User: The target is a DUF2470 domain-containing protein.

Target sequence: MADPLTPAISDRICKHMNDDHAEAIALYARALGQQPEATAATMLRIDAQGMDLEAQVNGDTVPLRIAFDHELADSEDAHQTLIALVKQARASLTSA

Starting minibinder: GLSEEEKERLIDRLGHRIYERLKPVFYPVIERLAEEIGDPDFVMLVSTRISARIYEALDEALQ

Folding the sequences together gives this model.
Amino acid sequence: MADPLTPAISDRICKHMNDDHAEAIALYARALGQQPEATAATMLRIDAQGMDLEAQVNGDTVPLRIAFDHELADSEDAHQTLIALVKQARASLTSA
Amino acid sequence: GLSEEEKERLIDRLGHRIYERLKPVFYPVIERLAEEIGDPDFVMLVSTRISARIYEALDEALQ
């Protein structure tokens, strides 16, 4: 059963993504945040409308806001959306 | 009893500990499956769901 997106759920998602899937976050920053020189990024929070990242761009920390194309219904929607976005980011970078 | 804040901190610590103890067991399996199905993001899908389910089970047990 999926939980609503609360600050606690946001923290859990961000921790997991930062710990296990840092490459995906860098892809979000490069493709979706339009920072093609980003070498790394950190997910700071996720809410129903989008996610906040910090990207490392040429030695600078660049704050980014990535908007979702729909309002997230719950934590499972967040998981599915993050997967869809990493696939979108990969496709965008390989078609350039 | 525990306050709601104490429950949240306990769940966060236990959920993380359980996930990290399980990760070496399931990660090689889902990495292999990701290769077999040709979806490099399968690992992210499954590991994220496993993490979420651990926390959900702890939340339910302590509610």

All structures here are modeled, so every effect on binding is a prediction rather than a measurement.

Binder S51, in helix 2, rests against target H16. Does S51N leave binding intact?

Model: Yes, and it is predicted to improve it. N51 still lies against target H16. Its longer, polar side chain may fit the histidine ring more closely, though no new contact confirms this. The design becomes the parent, on which further substitutions are made.

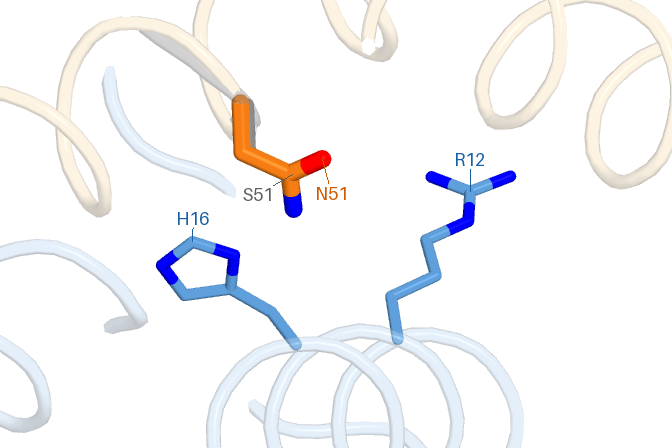
Binder S51N beside target R12 and H16, with the old side chain gray, the new one orange and target residues blue. Only one of the repeated predictions is pictured each time, with dashes for its possible hydrogen bonds; only those that persist from model to model count as bonds in the text.

User: In binder helix 1, I11 grazes target R12 and K23 forms a salt bridge with target D20. If we make I11T and K23R, do we lose affinity?

Model: No, we gain predicted affinity. T11 stays marginal, R23 keeps the bridge, and binder E20 no longer sits near the like-charged target D19. Arginine's broad charged group may engage the aspartate better, but neither substitution is tested alone. Both enter the parent.

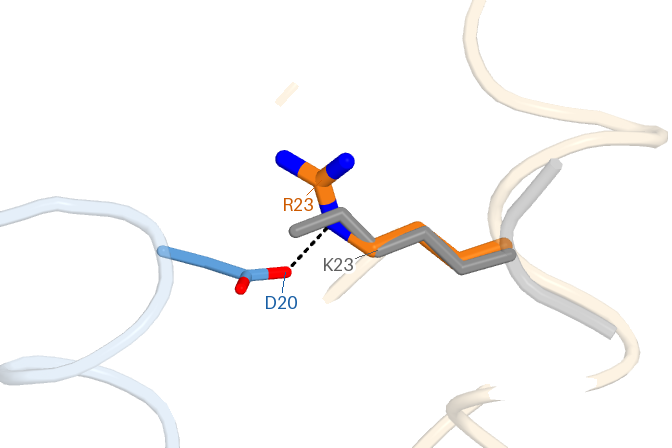
Binder K23R beside target D20.

User: Binder M44, in helix 2, nestles among target M17, H21, L82 and I83. Assess whether M44L damages binding.

Model: It does; modeled binding suffers. L44 trades target L82 for V86, and binder E20 is again near target D19. Flexible methionine probably follows this largely hydrophobic pocket better than shorter, branched leucine. The parent keeps M44.

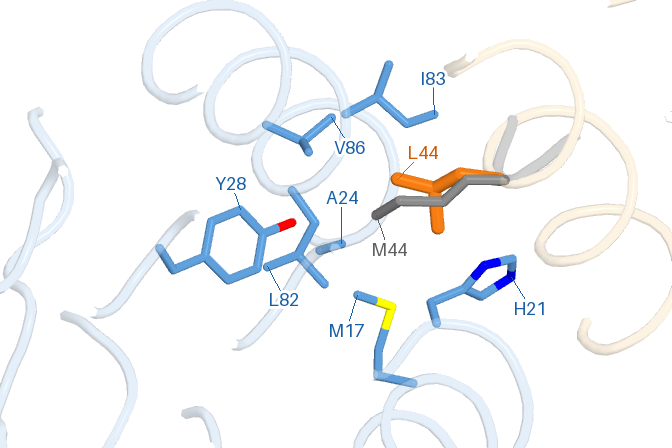
Binder M44L among target M17, H21, L82, I83 and V86.

User: Binder L14, in helix 1, has no stable target contact, while D59, in helix 2, pairs with target R12 near target D3. After L14I and D59E, does the binder attach better?

Model: No, it is predicted to attach about as before. I14 stays off the interface, and E59 retains both the salt bridge and the like-charged neighbor, so the balance of charges seems unchanged. Neither is kept.

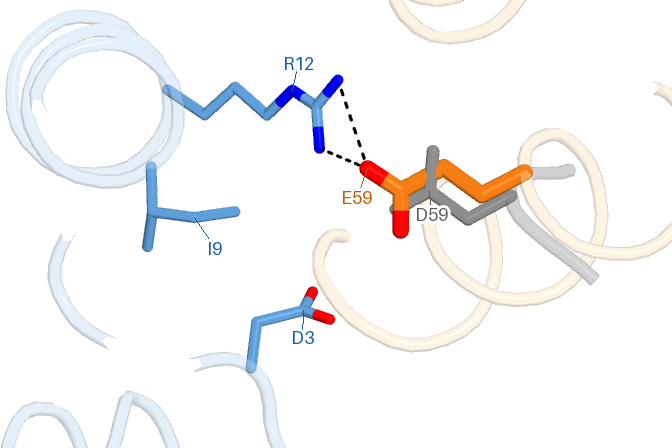
Binder D59E with target D3, I9 and R12.

User: Binder R23 forms a salt bridge with target D20. Does R23M leave binding intact?

Model: No, it severely impairs predicted binding. M23 makes no lasting target contact, and binder T48 loses its backbone hydrogen bond with target H16, although binder Y27 now leans on target D20. Methionine has length but no charge, which suggests that the positive charge matters here. R23 stays.

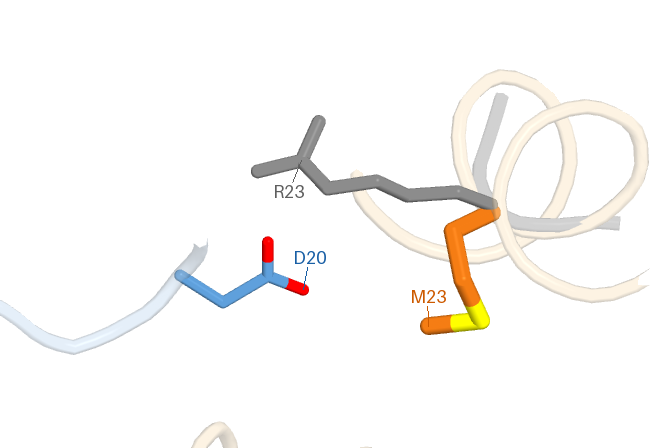
Binder R23M beside target D20.

User: Binder D12, in helix 1, forms a salt bridge with target R12, and L45, in helix 2, touches target I83. If we make D12T and L45I, do we lose affinity?

Model: No, computed affinity is kept. T12 hydrogen-bonds to target R12, and I45 still meets target I83. Binder E8 gains contact with target A8, while binder E20 nears target D19. The replacements plausibly do much the same jobs, and the parent is unchanged.

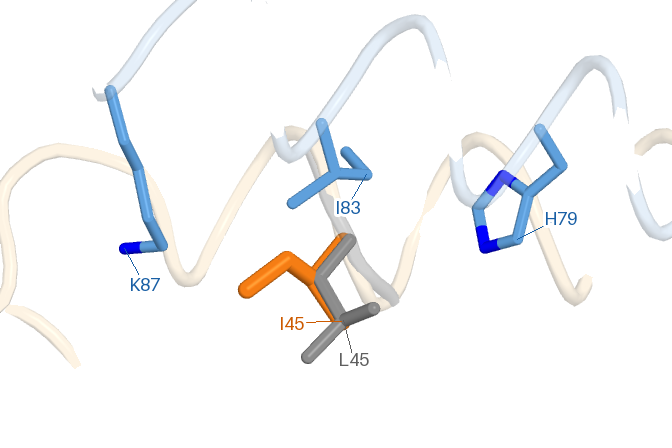
Binder L45I with target H79, I83 and K87.

User: Binder E56, in helix 2, only brushes target M1, A2, D3 and S75. Assess whether E56D damages binding.

Model: It does; binding is predicted to suffer. The shorter D56 holds its negative charge near target D3. Binder E20 also approaches target D19, and binder P40 loses contact with target R90. Repulsion may contribute to the loss. E56 remains.

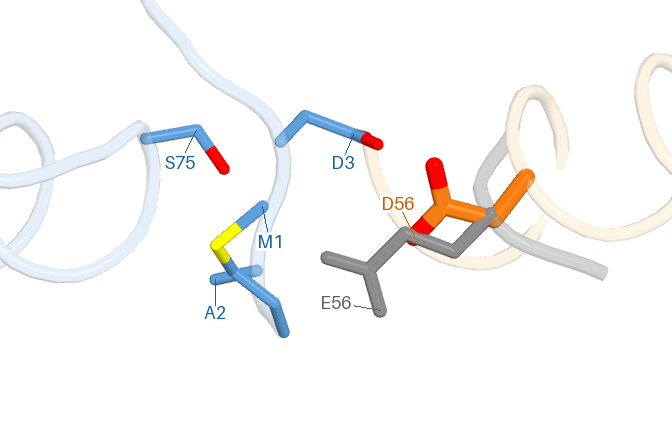
Binder E56D with target M1, A2, D3 and S75.

User: Binder D59 pairs with target R12, close to target D3. After D59E alone, does the binder attach better?

Model: No, modeled attachment is about as before. E59 has the same partners, while binder E20 edges toward target D19. This position apparently accepts either acid, and the parent keeps D59.

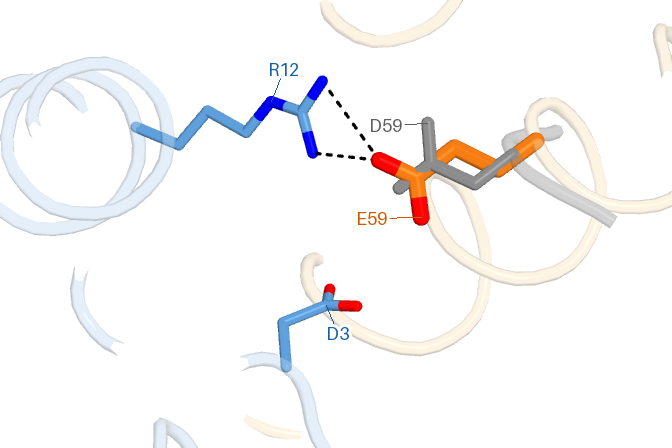
Binder D59E beside target D3 and R12.

User: Binder Y27, in helix 1, hydrogen-bonds to target D20. Does Y27Q leave binding intact?

Model: No, it impairs predicted binding. Q27 finds no steady partner. Binder P40 loses target R90, binder T48 loses its backbone bond with target H16, and binder E20 nears target D19. Glutamine can donate hydrogen bonds but probably lacks tyrosine's reach and rigidity. Y27 stays.

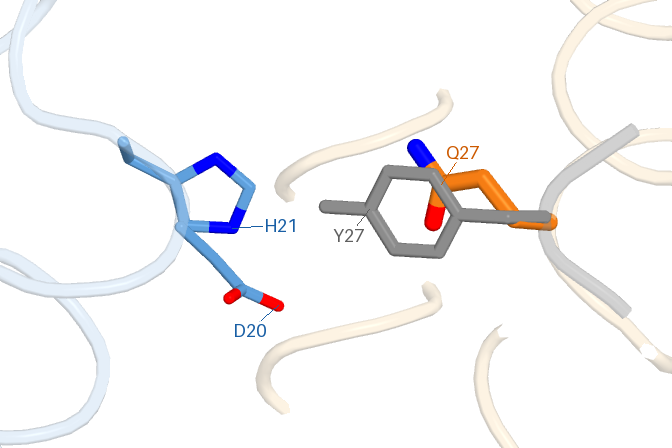
Binder Y27Q near target D20 and H21.

User: If we instead make Y27L, replacing that same partner of target D20, do we lose affinity?

Model: Yes, predicted affinity falls sharply. L27 does not engage the target, and binder P40 again parts from target R90. Both replacements lose the hydrogen bond, suggesting that the position needs a donor held far enough out to meet the aspartate. The parent stands.

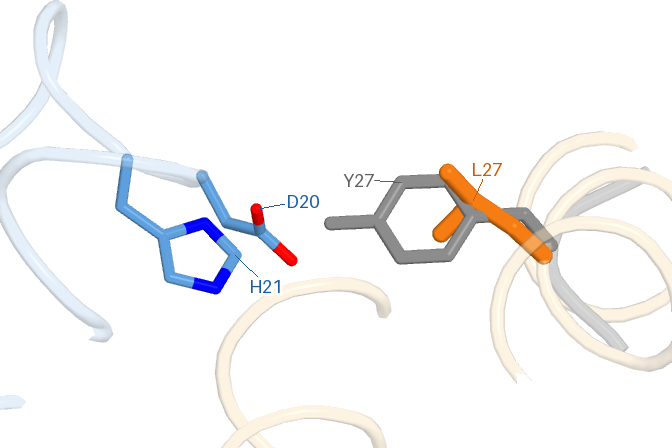
Binder Y27L near target D20 and H21.

User: Binder T11 skims target R12, and binder N51 rests on target H16. Assess whether T11K with N51F damages binding.

Model: It does; modeled binding suffers greatly. K11 remains peripheral, while F51 touches target R12, H16 and H79. Binder T48 loses its packing and backbone bond with target H16, target R12 swaps a salt bridge from binder D59 to E8, and binder R23 settles against target D20. The bulky ring may disturb this polar cluster, though the lysine could share the blame. Neither is kept.

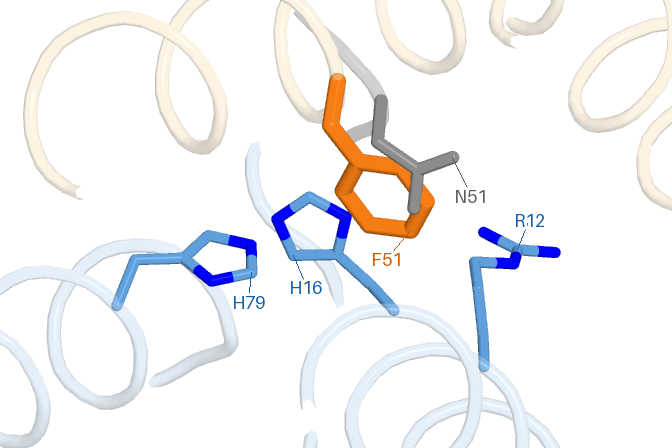
Binder N51F among target R12, H16 and H79.

User: Binder M44 sits against target M17, H21, L82 and I83. After M44I, does the binder attach better?

Model: No, it is expected to attach less well. I44 loses target L82, and binder P40 loses target R90. Both branched replacements miss L82, so methionine's reach seems to matter beyond its hydrophobicity. M44 stays.

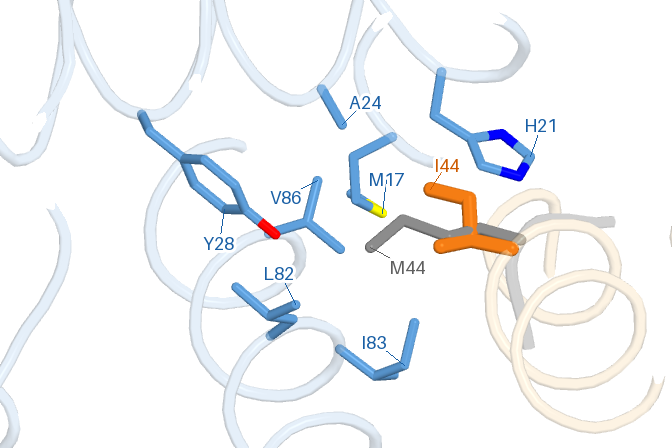
Binder M44I among target M17, H21, L82 and I83.

User: Binder T48, in helix 2, touches target H16 and H79 and hydrogen-bonds to that H16, including through the backbone. Does T48S leave binding intact?

Model: Yes, and it improves predicted binding. S48 keeps the hydrogen bonds and the H79 contact but no longer presses on target H16. Binder R23 now lies against target D20 and binder D41 against target I83, although binder E20 nears target D19. Removing the methyl while keeping the hydroxyl may let the helices seat more closely. This design becomes the parent.

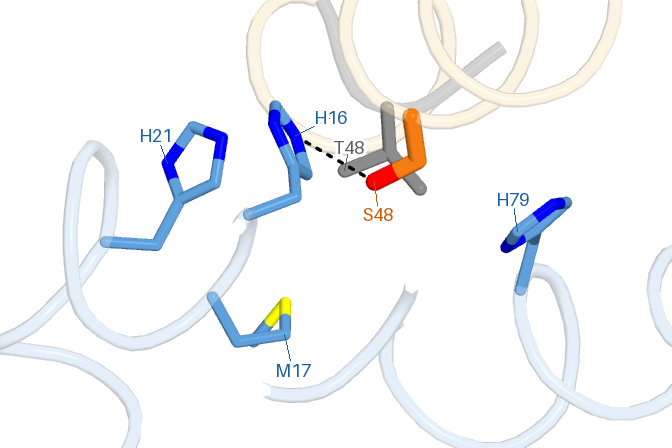
Binder T48S with target H16, M17, H21 and H79.

User: Binder D12 forms a salt bridge with target R12. If we make D12E, do we lose affinity?

Model: No, predicted affinity holds, even though E12 has no consistent target contact. Together with the design carrying D12T, this suggests that the bridge is dispensable. The parent keeps D12.

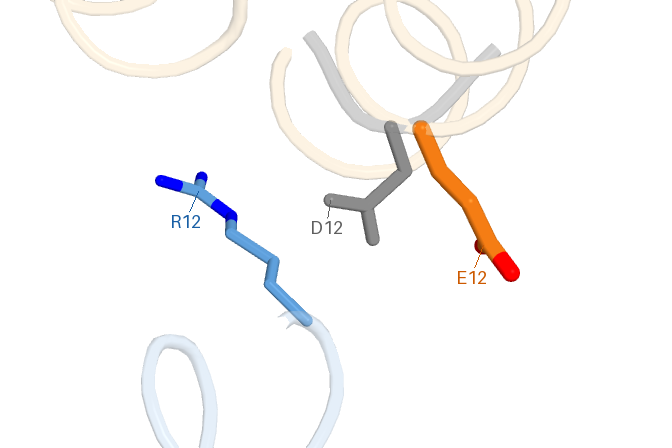
Binder D12E beside target R12.

User: In binder helix 2, D41 touches target I83, V86 and K87 and forms salt bridges with K87 and R90, while binder V43 grazes target H21. Assess whether D41Y with V43E damages binding.

Model: It does; computed binding suffers. Y41 keeps the packing and hydrogen-bonds to target R90 but forms no salt bridges, and E43 has no steady partner. Binder D39, in the loop, also loses its bridge to target K87. Binder M44 loses target V86, and binder Y27 replaces R23 in packing against target D20. Lost charge pairing is a likely cause, though the substitutions are not separated. Both are dropped.

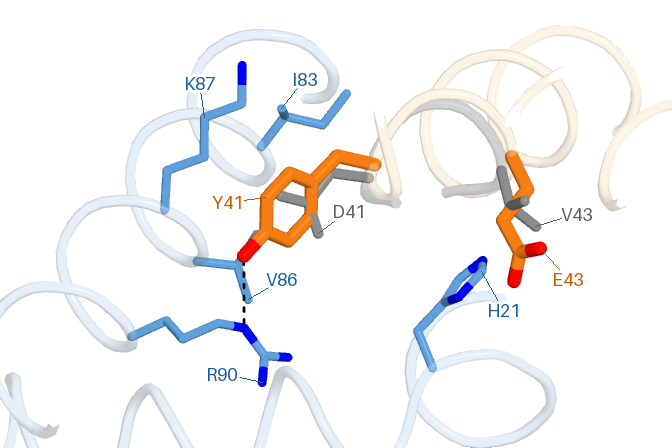
Binder D41Y and V43E with target H21, I83, V86, K87 and R90.

User: Binder D41 pairs with target K87 and R90. After D41A alone, does the binder attach better?

Model: No, it is predicted to attach less well. A41 still touches target I83 and K87 but loses V86 and the bridges, and binder L45 loses target H79. This supports a preference for an acid facing the basic patch. D41 remains.

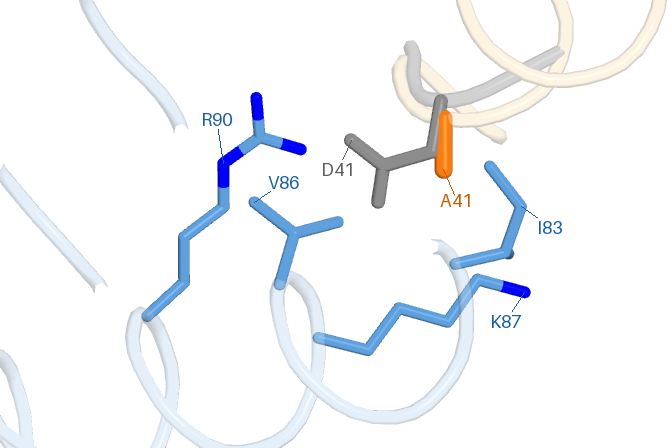
Binder D41A with target I83, V86, K87 and R90.

User: In binder helix 1, E8 brushes target A8, while Y19 lies against target H16 and D20 and hydrogen-bonds to the latter. Do E8L and Y19H leave binding intact?

Model: No, they greatly impair modeled binding. L8 rests on target A8, but H19 scarcely reaches the tyrosine's partners. Binder Y27 leans on target D20, and binder E20 moves away from that aspartate. Losing tyrosine's larger ring and hydroxyl is a plausible cause, but Y19H is not isolated. Neither is kept.

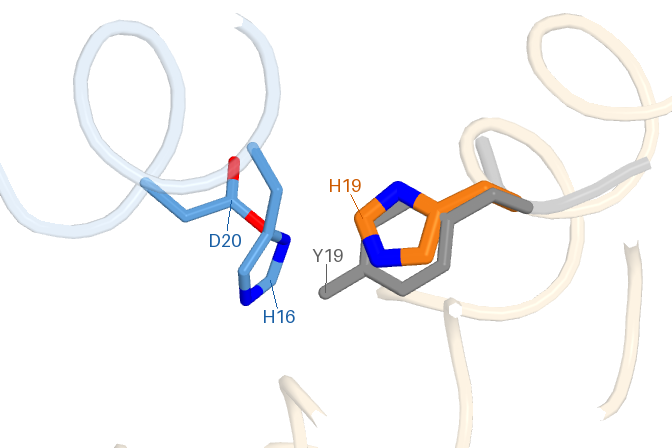
Binder Y19H beside target H16 and D20.

User: Binder Y55, in helix 2, lies along target R12. If we make Y55E, do we lose affinity?

Model: Yes, predicted affinity falls steeply. E55 still touches target R12 and even adds a salt bridge, while binder L45 loses target H79. A broad aromatic face may suit this arginine better than another acid, since binder D12 and D59 already pair with it. Y55 stays.

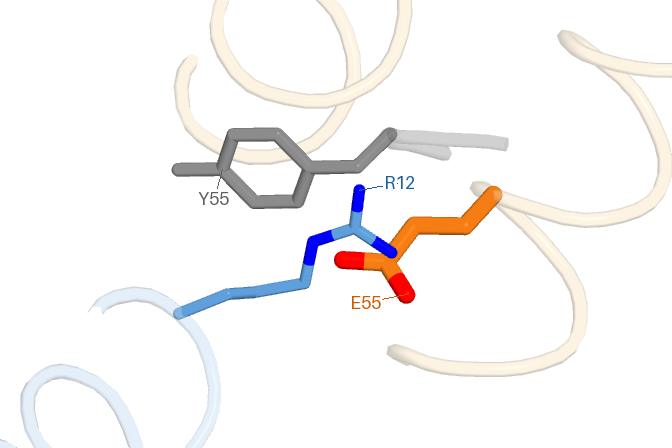
Binder Y55E beside target R12.

User: Binder R49, in helix 2, forms a salt bridge with target E76, and binder D59 forms one with target R12 near D3. After R49L and D59N, does the binder attach better?

Model: No, modeled attachment is weaker. L49 and N59 only skim those residues, and binder L45 loses target H79. Losing both bridges probably outweighs any relief from repulsion by target D3, though each substitution's share is unknown. The parent is unchanged.

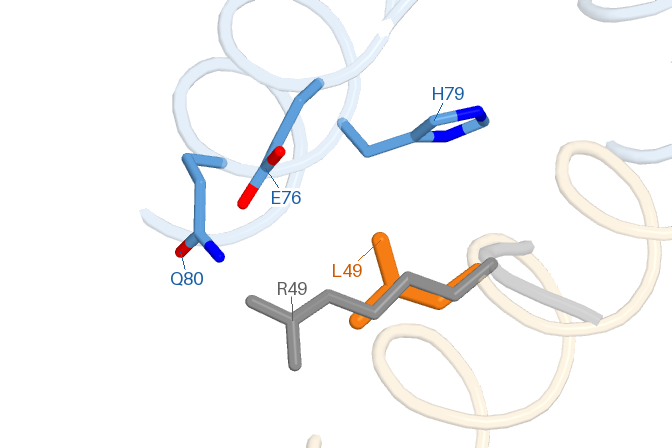
Binder R49L with target E76, H79 and Q80.

User: Which design is best overall?

Model: The one carrying I11T, K23R, T48S and S51N. It is predicted to bind far better than the start, and its interface is modeled with confidence.

Its sequence is: GLSEEEKERLTDRLGHRIYERLRPVFYPVIERLAEEIGDPDFVMLVSSRINARIYEALDEALQ

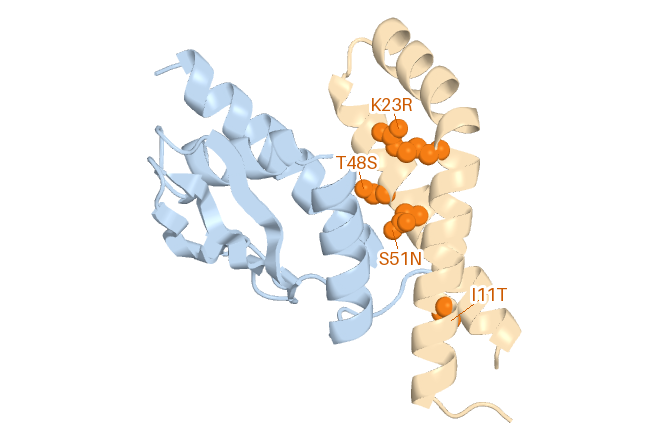
The whole final complex, with the target pale blue, the binder pale orange and side chains that differ from the start as orange spheres.

User: What does this target want from a binder?

Model: The predictions favor surrounding target D20 with a positive charge and long hydrogen-bond donors: binder R23, Y27 and probably Y19. Near target H16, they favor compact polar side chains, S48 and N51. Binder position 44 does best with long, unbranched methionine reaching target L82, position 41 with an acid facing target K87 and R90, and position 55 with tyrosine against target R12. The bridges from binder R49 and D59 to target E76 and R12 look worth keeping, although they are only removed together. Binder positions 12, 14 and 45 appear tolerant of the substitutions tried, and 59 accepts either acid.

The predictions argue against branched residues at binder position 44, neutral ones at 23 or 41, replacing the interface tyrosines, shortening E56 to aspartate near target D3, and possibly a bulky ring at 51.